Engineer: The target is ubiquitin-conjugating enzyme E2 W: MTEGRGYGLGKSEVTRNHLIDSENNILDELKRLQKELLALQNDPPPGMTLNEKSVQNSITQWIVDMEGAPGTLYEGEKFQLLFKFSSRYPFDSPQVMFTGENIPVHPHVYSNGHICLSILTEDWSPALSVQSVCLSIISMLSSCKEKRRPPDNSFYVRTCNKNPKKTKWWYHDDTC

The starting design is a 63-residue minibinder: MSAKRGGRPFTPEELDEETREAKRDIRRQFKKLKSGKMSLKAMARILRWGERVNRDSARLARQ

Co-folded model of the target and the binder:
């Protein structure tokens, strides 16, 4: 079967076996999510574990359980990260925040779980991954010298968008 | 696809109908993806289907 108008088994197979651009784009997103899911399962960052039940019913919303590293201010503390992926991932960054009952107290973590980290916003690149984001967050926690909320915490929590990647700051990168 | 696993080869008409049914199912699942409701099992099924379609298309293009 070629590009002609003739019909037959070959023409039907060509039609069956061609994907349009929108279908290919969605498959590429799914391939990327599958690759990152397997990477997280097979080689999780230290102290971090994908919550398998969270992914079974929605592949675009992941819970990652994490524990503070030994020798840090967060040693033995347990946290949860929520990842949400848009239909344009990995070109759009994932939405990432702390969730659950225990939100870490950190100068770059708001009490509503939002995280001030430039790779989640303006420094996002499709070359980054869920695994690299997880490593950056544990590194951010591990380098903390004093447990404090950001100085603008009350104002931020009252005024921010529930989706942290949609929040546009007047002091964006400089205040973090 | 199940064409060779189910025994005899499909007729051209059977292949055409299977293709249309598969594309309808895939479109339903893509809507679930956009609403955040695509399951892990559905993703795995769609990826296997897409890999097969791409391989079949590449094979046919070489003929």
């Amino acid at each position: 079967m070629t590009e002609g108008r003739g019909y037959g088994l070959g023409k039907s197979e060509v039609t069956r076996n061609h994907l349009i651009d929108s279908e290919n784009n969605i498959l590429d997103e799914l391939k990327r999510l599958q690759k990152e899911l397997l990477a997280l399962q097979n080689d999780p960052p230290p102290g971090m574990t994908l919550n398998e039940k969270s992914v079974q019913n929605s592949i675009t919303q992941w819970i990652v359980d994490m524990e503070g590293a030994p020798g840090t201010l967060y040693e033995g503390e347990k946290f949860q990260l929520l990842f949400k992926f848009s239909s344009r991932y990995p070109f759009d960054s994932p939405q990432v925040m702390f969730t659950g009952e225990n939100i870490p107290v950190h100068p770059h973590v708001y009490s509503n779980g939002h995280i001030c980290l430039s790779i989640l916003t303006e420094d996002w690149s499709p070359a980054l991954s869920v695994q690299s984001v997880c490593l950056s967050i544990i590194s951010m926690l591990s380098s903390c010298k004093e447990k404090r909320r950001p100085p603008d915490n009350s104002f931020y929590v009252r005024t921010c968008n529930k989706n942290p990647k949609k929040t546009k700051w007047w002091y964006h990168d400089d205040t973090c | 696809m199940s064409a060779k696993r189910g025994g005899r080869p499909f007729t051209p008409e059977e292949l055409d109908e299977e293709t249309r049914e598969a594309k309808r199912d895939i479109r339903r699942q893509f809507k679930k993806l956009k609403s955040g409701k695509m399951s892990l099992k559905a993703m795995a099924r769609i990826l296997r289907w897409g890999e097969r379609v791409n391989r079949d298309s590449a094979r046919l293009a070489r003929q």

Where do they meet?

Analyst: The binder's two helices and connecting loop lie against a target helix bearing Glu23, Ile26, Leu30 and Gln34, and against the target stretches around Leu19 and Ile59. Every structure and outcome here is a computed prediction, plausible but not verified by measurement.

Engineer: What does N54V/D56L do to the binder?

Analyst: On helix 2, Asn54 grazes the target's Leu19, Asn24 and Lys31, while Asp56 has no lasting contact. Predicted affinity falls sharply. The variant cannot be placed reliably, so contacts offer no explanation.

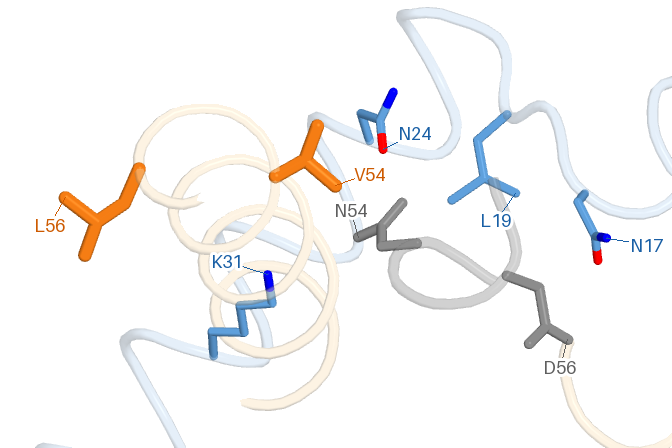
N54V/D56L on the earlier pose, with old side chains gray, new ones orange, and target Asn17, Leu19, Asn24 and Lys31 blue. Throughout, dashed lines are the polar contacts of just the one model drawn; the discussion ignores those that don't recur across predictions.

Engineer: And E18Q/N54L/L60F?

Analyst: Besides Asn54, this changes Glu18, which has no regular partner, and Leu60, which rests on target Val14. It is strongly disfavored by the calculation. No dependable binding mode emerges, and no substitution can be singled out.

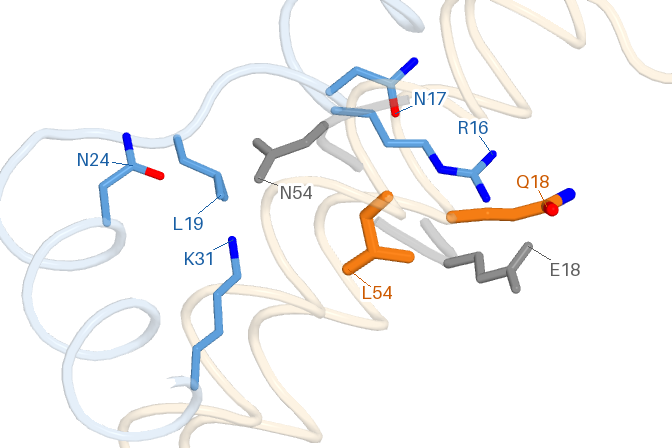
N54L and E18Q on the earlier pose, with target Arg16, Asn17, Leu19, Asn24 and Lys31.

Engineer: What about P12W/M43F/I46Y?

Analyst: Pro12 lacks a stable contact. On helix 2, Met43 sits against target Leu30, Gln34 and Ile59, and Ile46 brushes target Leu27 and Leu30. The variant is far inferior by the score, and its placement is uncertain. Rigid aromatic rings may crowd a patch that flexible methionine fits.

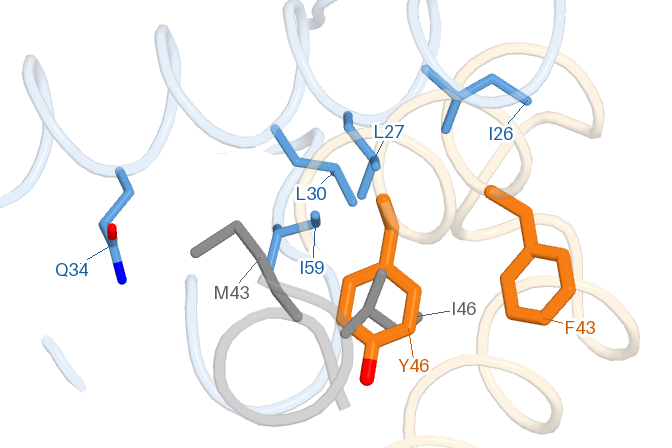
M43F and I46Y on the earlier pose, with target Ile26, Leu27, Leu30, Gln34 and Ile59.

Engineer: How does N54L/D56G fare?

Analyst: It replaces the lightly engaged Asn54 and unengaged Asp56. Predicted affinity falls steeply, with no clear docking. Glycine may weaken the helix, though every variant with a hydrophobic residue at 54 fares badly, suggesting a polar preference there.

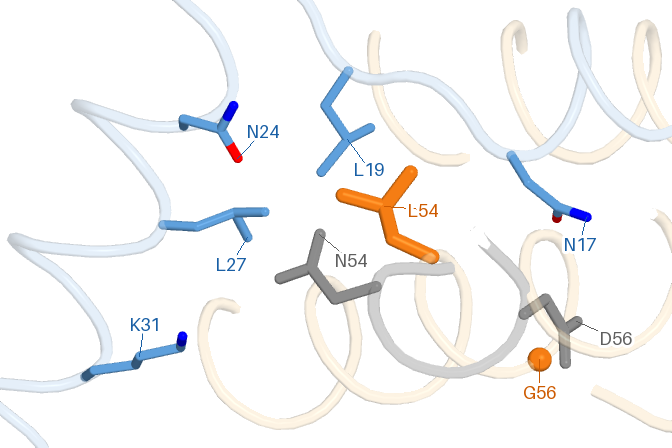
N54L/D56G on the earlier pose, with target Asn17, Leu19, Asn24, Leu27 and Lys31.

Engineer: And E18V/L33R, on helix 1?

Analyst: Glu18 is free of the target, while Leu33 lies against target Leu30 and Ile59. The pair is computed to be highly unfavorable and yields no trustworthy complex. Putting a charge against those nonpolar side chains is a plausible cause.

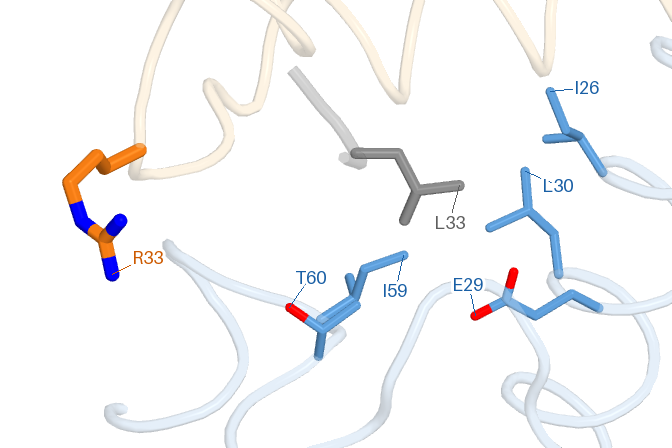
L33R on the earlier pose, with target Ile26, Glu29, Leu30, Ile59 and Thr60.

Engineer: What happens with L15E/S39T?

Analyst: Leu15, on helix 1, has no consistent partner, and Ser39, in the loop, skims target Gln56, Asn57 and Ile59. Predicted affinity rises, and this variant replaces the start as the incumbent. The binder shifts: Glu15 meets target His18, Thr39 leans on target Asn57, and binder Arg27 gains a salt bridge to target Glu23. Either substitution could be responsible.

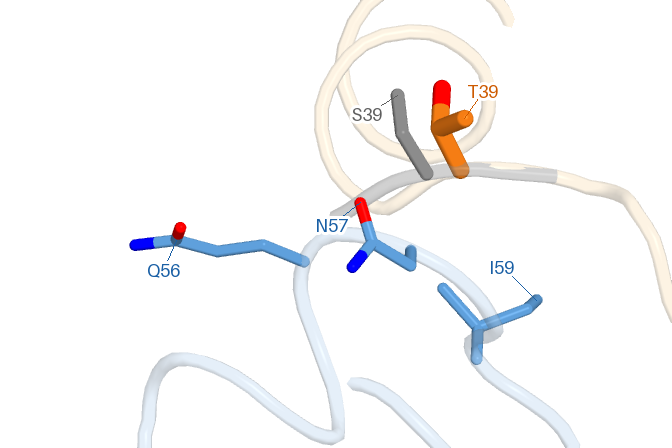
S39T with target Gln56, Asn57 and Ile59.

Engineer: On that background, what does F30R/S57N do?

Analyst: Phe30, on helix 1, covers target Glu23, Ile26 and Leu27, and Ser57, on helix 2, just reaches target Arg16. The variant is favored by the calculation and becomes the incumbent. Arg30 stays against target Ile26, and Asn57 grazes target Arg16 and Asn17. As the pose shifts, binder Lys23 takes over the salt bridge from Arg27, and binder Leu33 trades target Leu30 for Ile26. Arginine may suit this spot by pairing a nonpolar stem with a positive tip near an acidic residue.

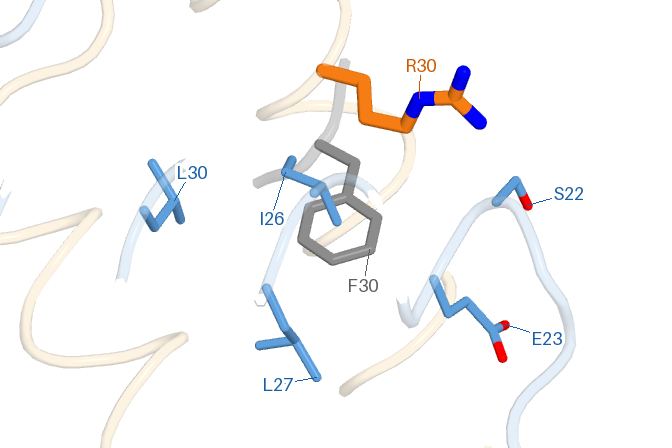
F30R with target Ser22, Glu23, Ile26, Leu27 and Leu30.

Engineer: What about P9R/P12E/L47A?

Analyst: Neither proline holds the target, but Leu47, on helix 2, nestles against target Leu30, Lys31 and Gln34. Predicted affinity falls greatly, leaving no credible pose. Alanine is probably too short to fill leucine's place, though the proline substitutions could contribute.

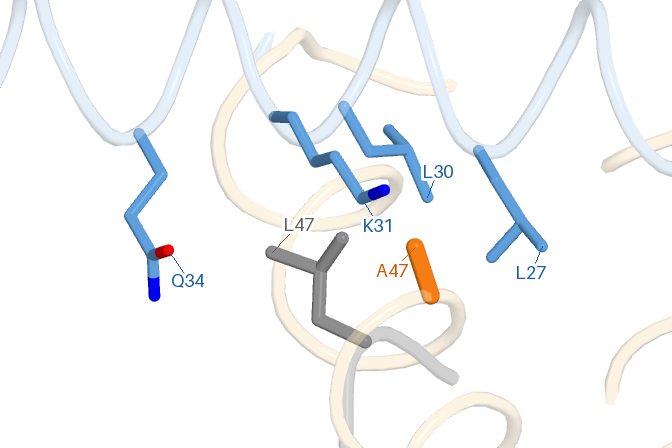
L47A on the earlier pose, with target Leu27, Leu30, Lys31 and Gln34.

Engineer: And K34R/L40N?

Analyst: Lys34, on helix 1, brushes target Ser87. Leu40, opening helix 2, lies on target Gln56 and Ile59 and shares a backbone hydrogen bond with that glutamine. The calculation strongly disfavors the variant and cannot settle its position. Since K34R is conservative, lost hydrophobic packing at 40 seems the likelier cause.

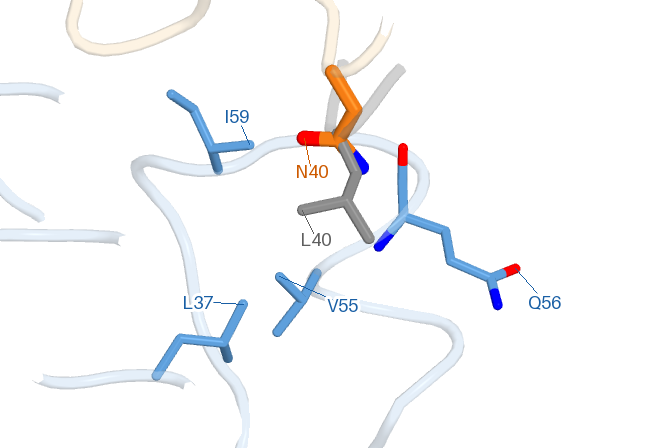
L40N on the earlier pose, with target Leu37, Val55, Gln56 and Ile59.

Engineer: How does P12E/T39S compare?

Analyst: Pro12 is unengaged, and Thr39 now only skims target Gln56, Asn57 and Ile59. Predicted affinity is about unchanged, so the incumbent stays. Glu12 finds no lasting partner and Ser39 makes the same light contacts, suggesting that threonine's methyl matters little here.

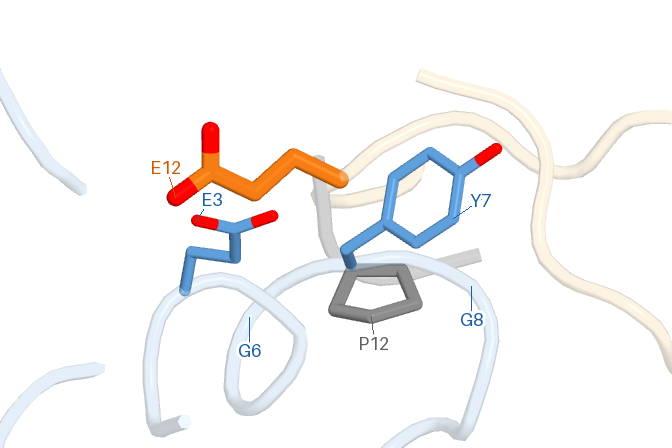
P12E, with the old binder laid onto the new pose, and target Glu3, Gly6, Tyr7 and Gly8.

Engineer: What of R30Q/I46L?

Analyst: Arg30 rests on target Ile26, and Ile46 on target Leu30. The variant is roughly level by the score and is not carried forward. Both contacts persist, and Gln30 adds a hydrogen bond to the backbone of target Ser22. A positive charge at 30 therefore appears dispensable.

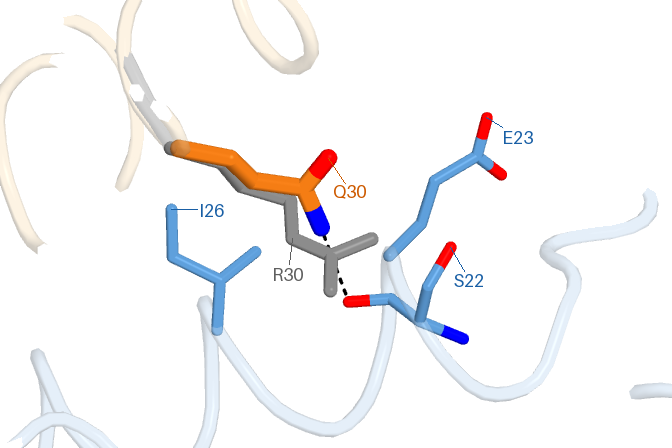
R30Q with target Ser22, Glu23 and Ile26.

Engineer: And E13F/L47H?

Analyst: Glu13, on helix 1, grazes target Thr15, and Leu47 sits on target Leu30, Lys31 and Gln34. This is computed to be very unfavorable. The binder docks differently, with Phe13 on target Asp123 and His47 on target Ala127. The more polar histidine may fit leucine's patch poorly.

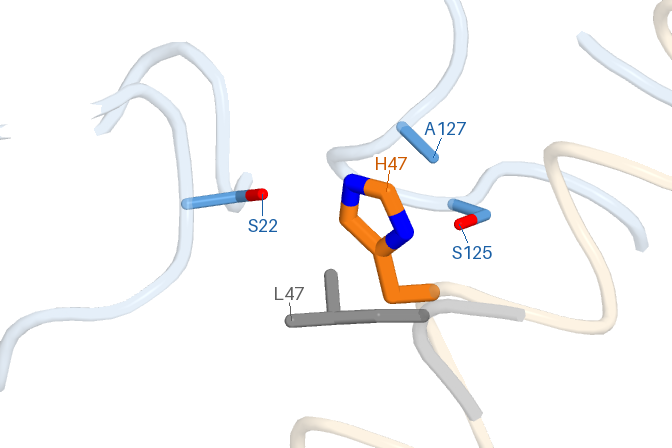
L47H, with the old binder laid onto the new pose, and target Ser22, Ser125 and Ala127.

Engineer: What does L33F/L60I do?

Analyst: Binder Leu33 touches target Ile26, Ile59 and Thr60, while Leu60 now has no regular contact. Predicted affinity falls sharply. Phe33 keeps those partners and adds the target's Glu29, Leu30, Leu33 and Ser87, and Ile60 reaches target Val14. But the pose shifts, and binder Lys23 loses its hydrogen bond to the target His18 backbone and its packing and salt bridge with target Glu23. The ring may gain local contact by displacing interactions further along the helix.

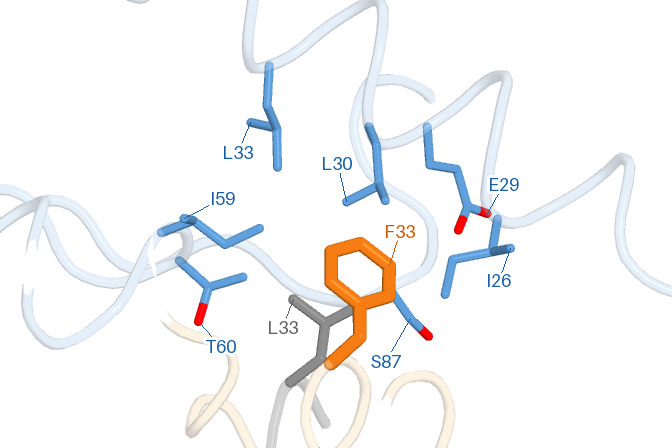
L33F with target Ile26, Glu29, Leu30, Leu33, Ile59, Thr60 and Ser87.

Engineer: And F10W/I26Q/L33F?

Analyst: Alongside Leu33, this changes Phe10, an unengaged loop residue, and binder Ile26, which meets the target's own Ile26. It is far inferior by the score, with no reliable placement. Bulk at 33 is again suspect, as is the loss of a nonpolar contact at 26.

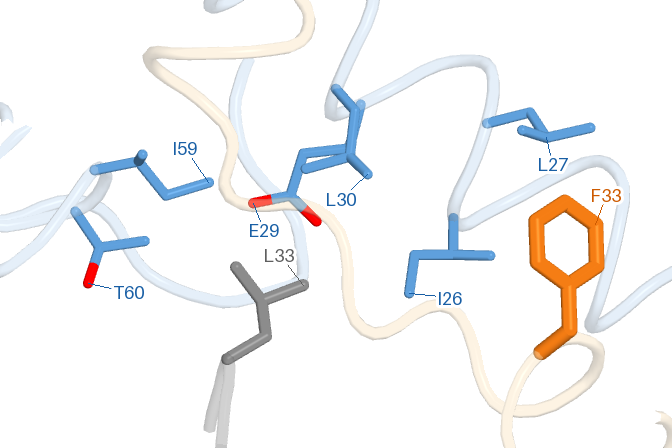
L33F on the earlier pose, with target Ile26, Leu27, Glu29, Leu30, Ile59 and Thr60.

Engineer: How about E15L/A22L/N57S?

Analyst: Glu15 brushes target His18, Asn57 skims target Arg16 and Asn17, and Ala22, on helix 1, has no stable partner. The variant is superior by the score and becomes the incumbent. Leu22 settles on target Leu19, while the restored Leu15 and Ser57 make no lasting contact. In the shifted pose, binder Thr19 meets target His18, Leu47 reaches target Leu27, and Asn54 hydrogen-bonds to target Asn24. Binder Leu33, Ile46 and Trp49 lose their packing against target Ile26, Leu30 and Leu19, respectively. The new leucine pairing plausibly helps by burying nonpolar surface, but A22L is not isolated.

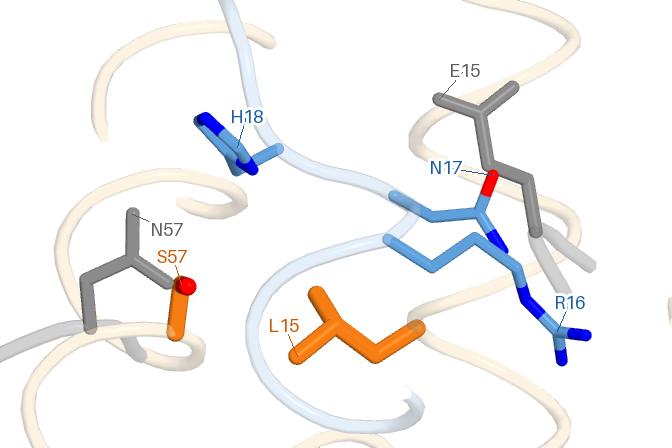
N57S and E15L with target Arg16, Asn17 and His18.

Engineer: What happens with D16S/R30N?

Analyst: Asp16, on helix 1, forms a salt bridge with target Arg16 and both touches and hydrogen-bonds to target Asn17. Arg30 lies on target Ile26 and now bonds to the target Ser22 backbone. Predicted affinity falls steeply, and the pose is unresolved. Serine cannot form the salt bridge, and asparagine may lack the reach of arginine or glutamine.

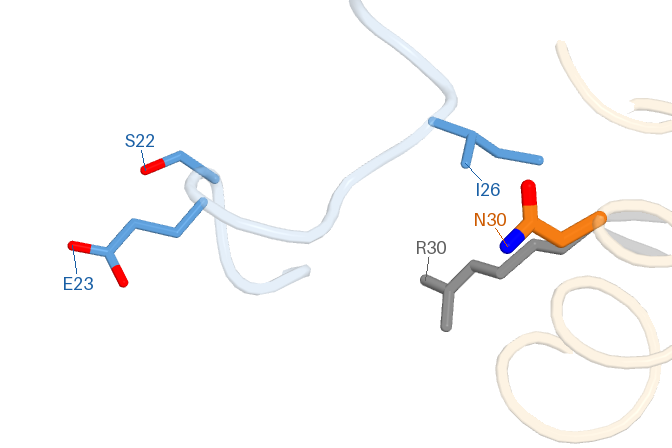
R30N on the earlier pose, with target Ser22, Glu23 and Ile26.

Engineer: And D16E/T39S/L40G?

Analyst: Asp16 holds target Arg16 and Asn17, Thr39 grazes target Gln56, Asn57 and Ile59, and Leu40 covers target Val55, Gln56 and Ile59. The variant is heavily disfavored by the calculation. Glu16 merely brushes target Asn17, Ser39 keeps the light contacts, and Gly40 retains only the backbone bond to target Gln56. Since T39S is tolerated alongside P12E, the losses at 16 and 40 are the likelier causes.

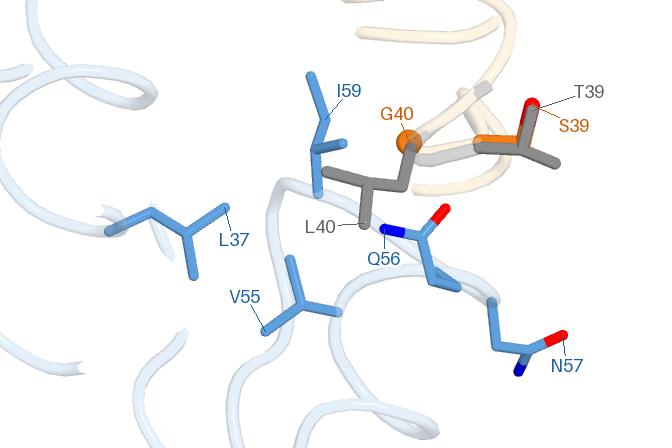
L40G and T39S with target Leu37, Val55, Gln56, Asn57 and Ile59.

Engineer: Which design ranks highest overall?

Analyst: The incumbent, which differs from the start by A22L/F30R/S39T, has far higher predicted affinity and a confidently modelled interface: MSAKRGGRPFTPEELDEETRELKRDIRRQRKKLKSGKMTLKAMARILRWGERVNRDSARLARQ

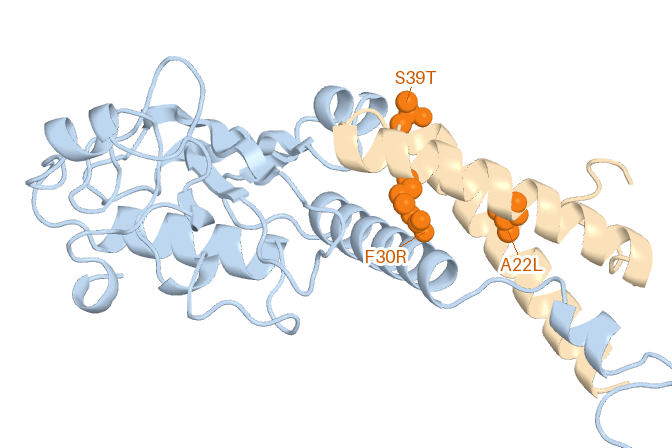
The final complex, with the target pale blue, the binder pale orange, and the A22L/F30R/S39T side chains as orange spheres.

Engineer: So what does this target want from a binder?

Analyst: The predictions favor nonpolar, nonaromatic side chains over the surface around target Leu30 and Ile59, supplied by binder Leu33, Met38, Leu40, Met43 and Leu47. The backbones of binder Gly36, Met38 and Leu40 add hydrogen bonds to target Ser58, Ile59 and Gln56, respectively. Further along, binder Thr19, Leu22 and Ile26 cover target His18, Leu19 and Glu23.

They also favor well-placed polar groups: binder Asp16 for target Arg16 and Asn17, binder Lys23 for target Glu23 and the His18 backbone, and binder Asn54 for target Asn24. Binder position 30 suits a long polar side chain such as arginine or glutamine, while 12, 39 and 46 allow some variation.

The predictions argue against aromatic bulk at binder positions 33, 43 and 46, charge at 33, small or polar residues at 40 and 47, hydrophobic residues at 54, and replacing Asp16. Because every variant combines substitutions, each of these preferences remains an inference.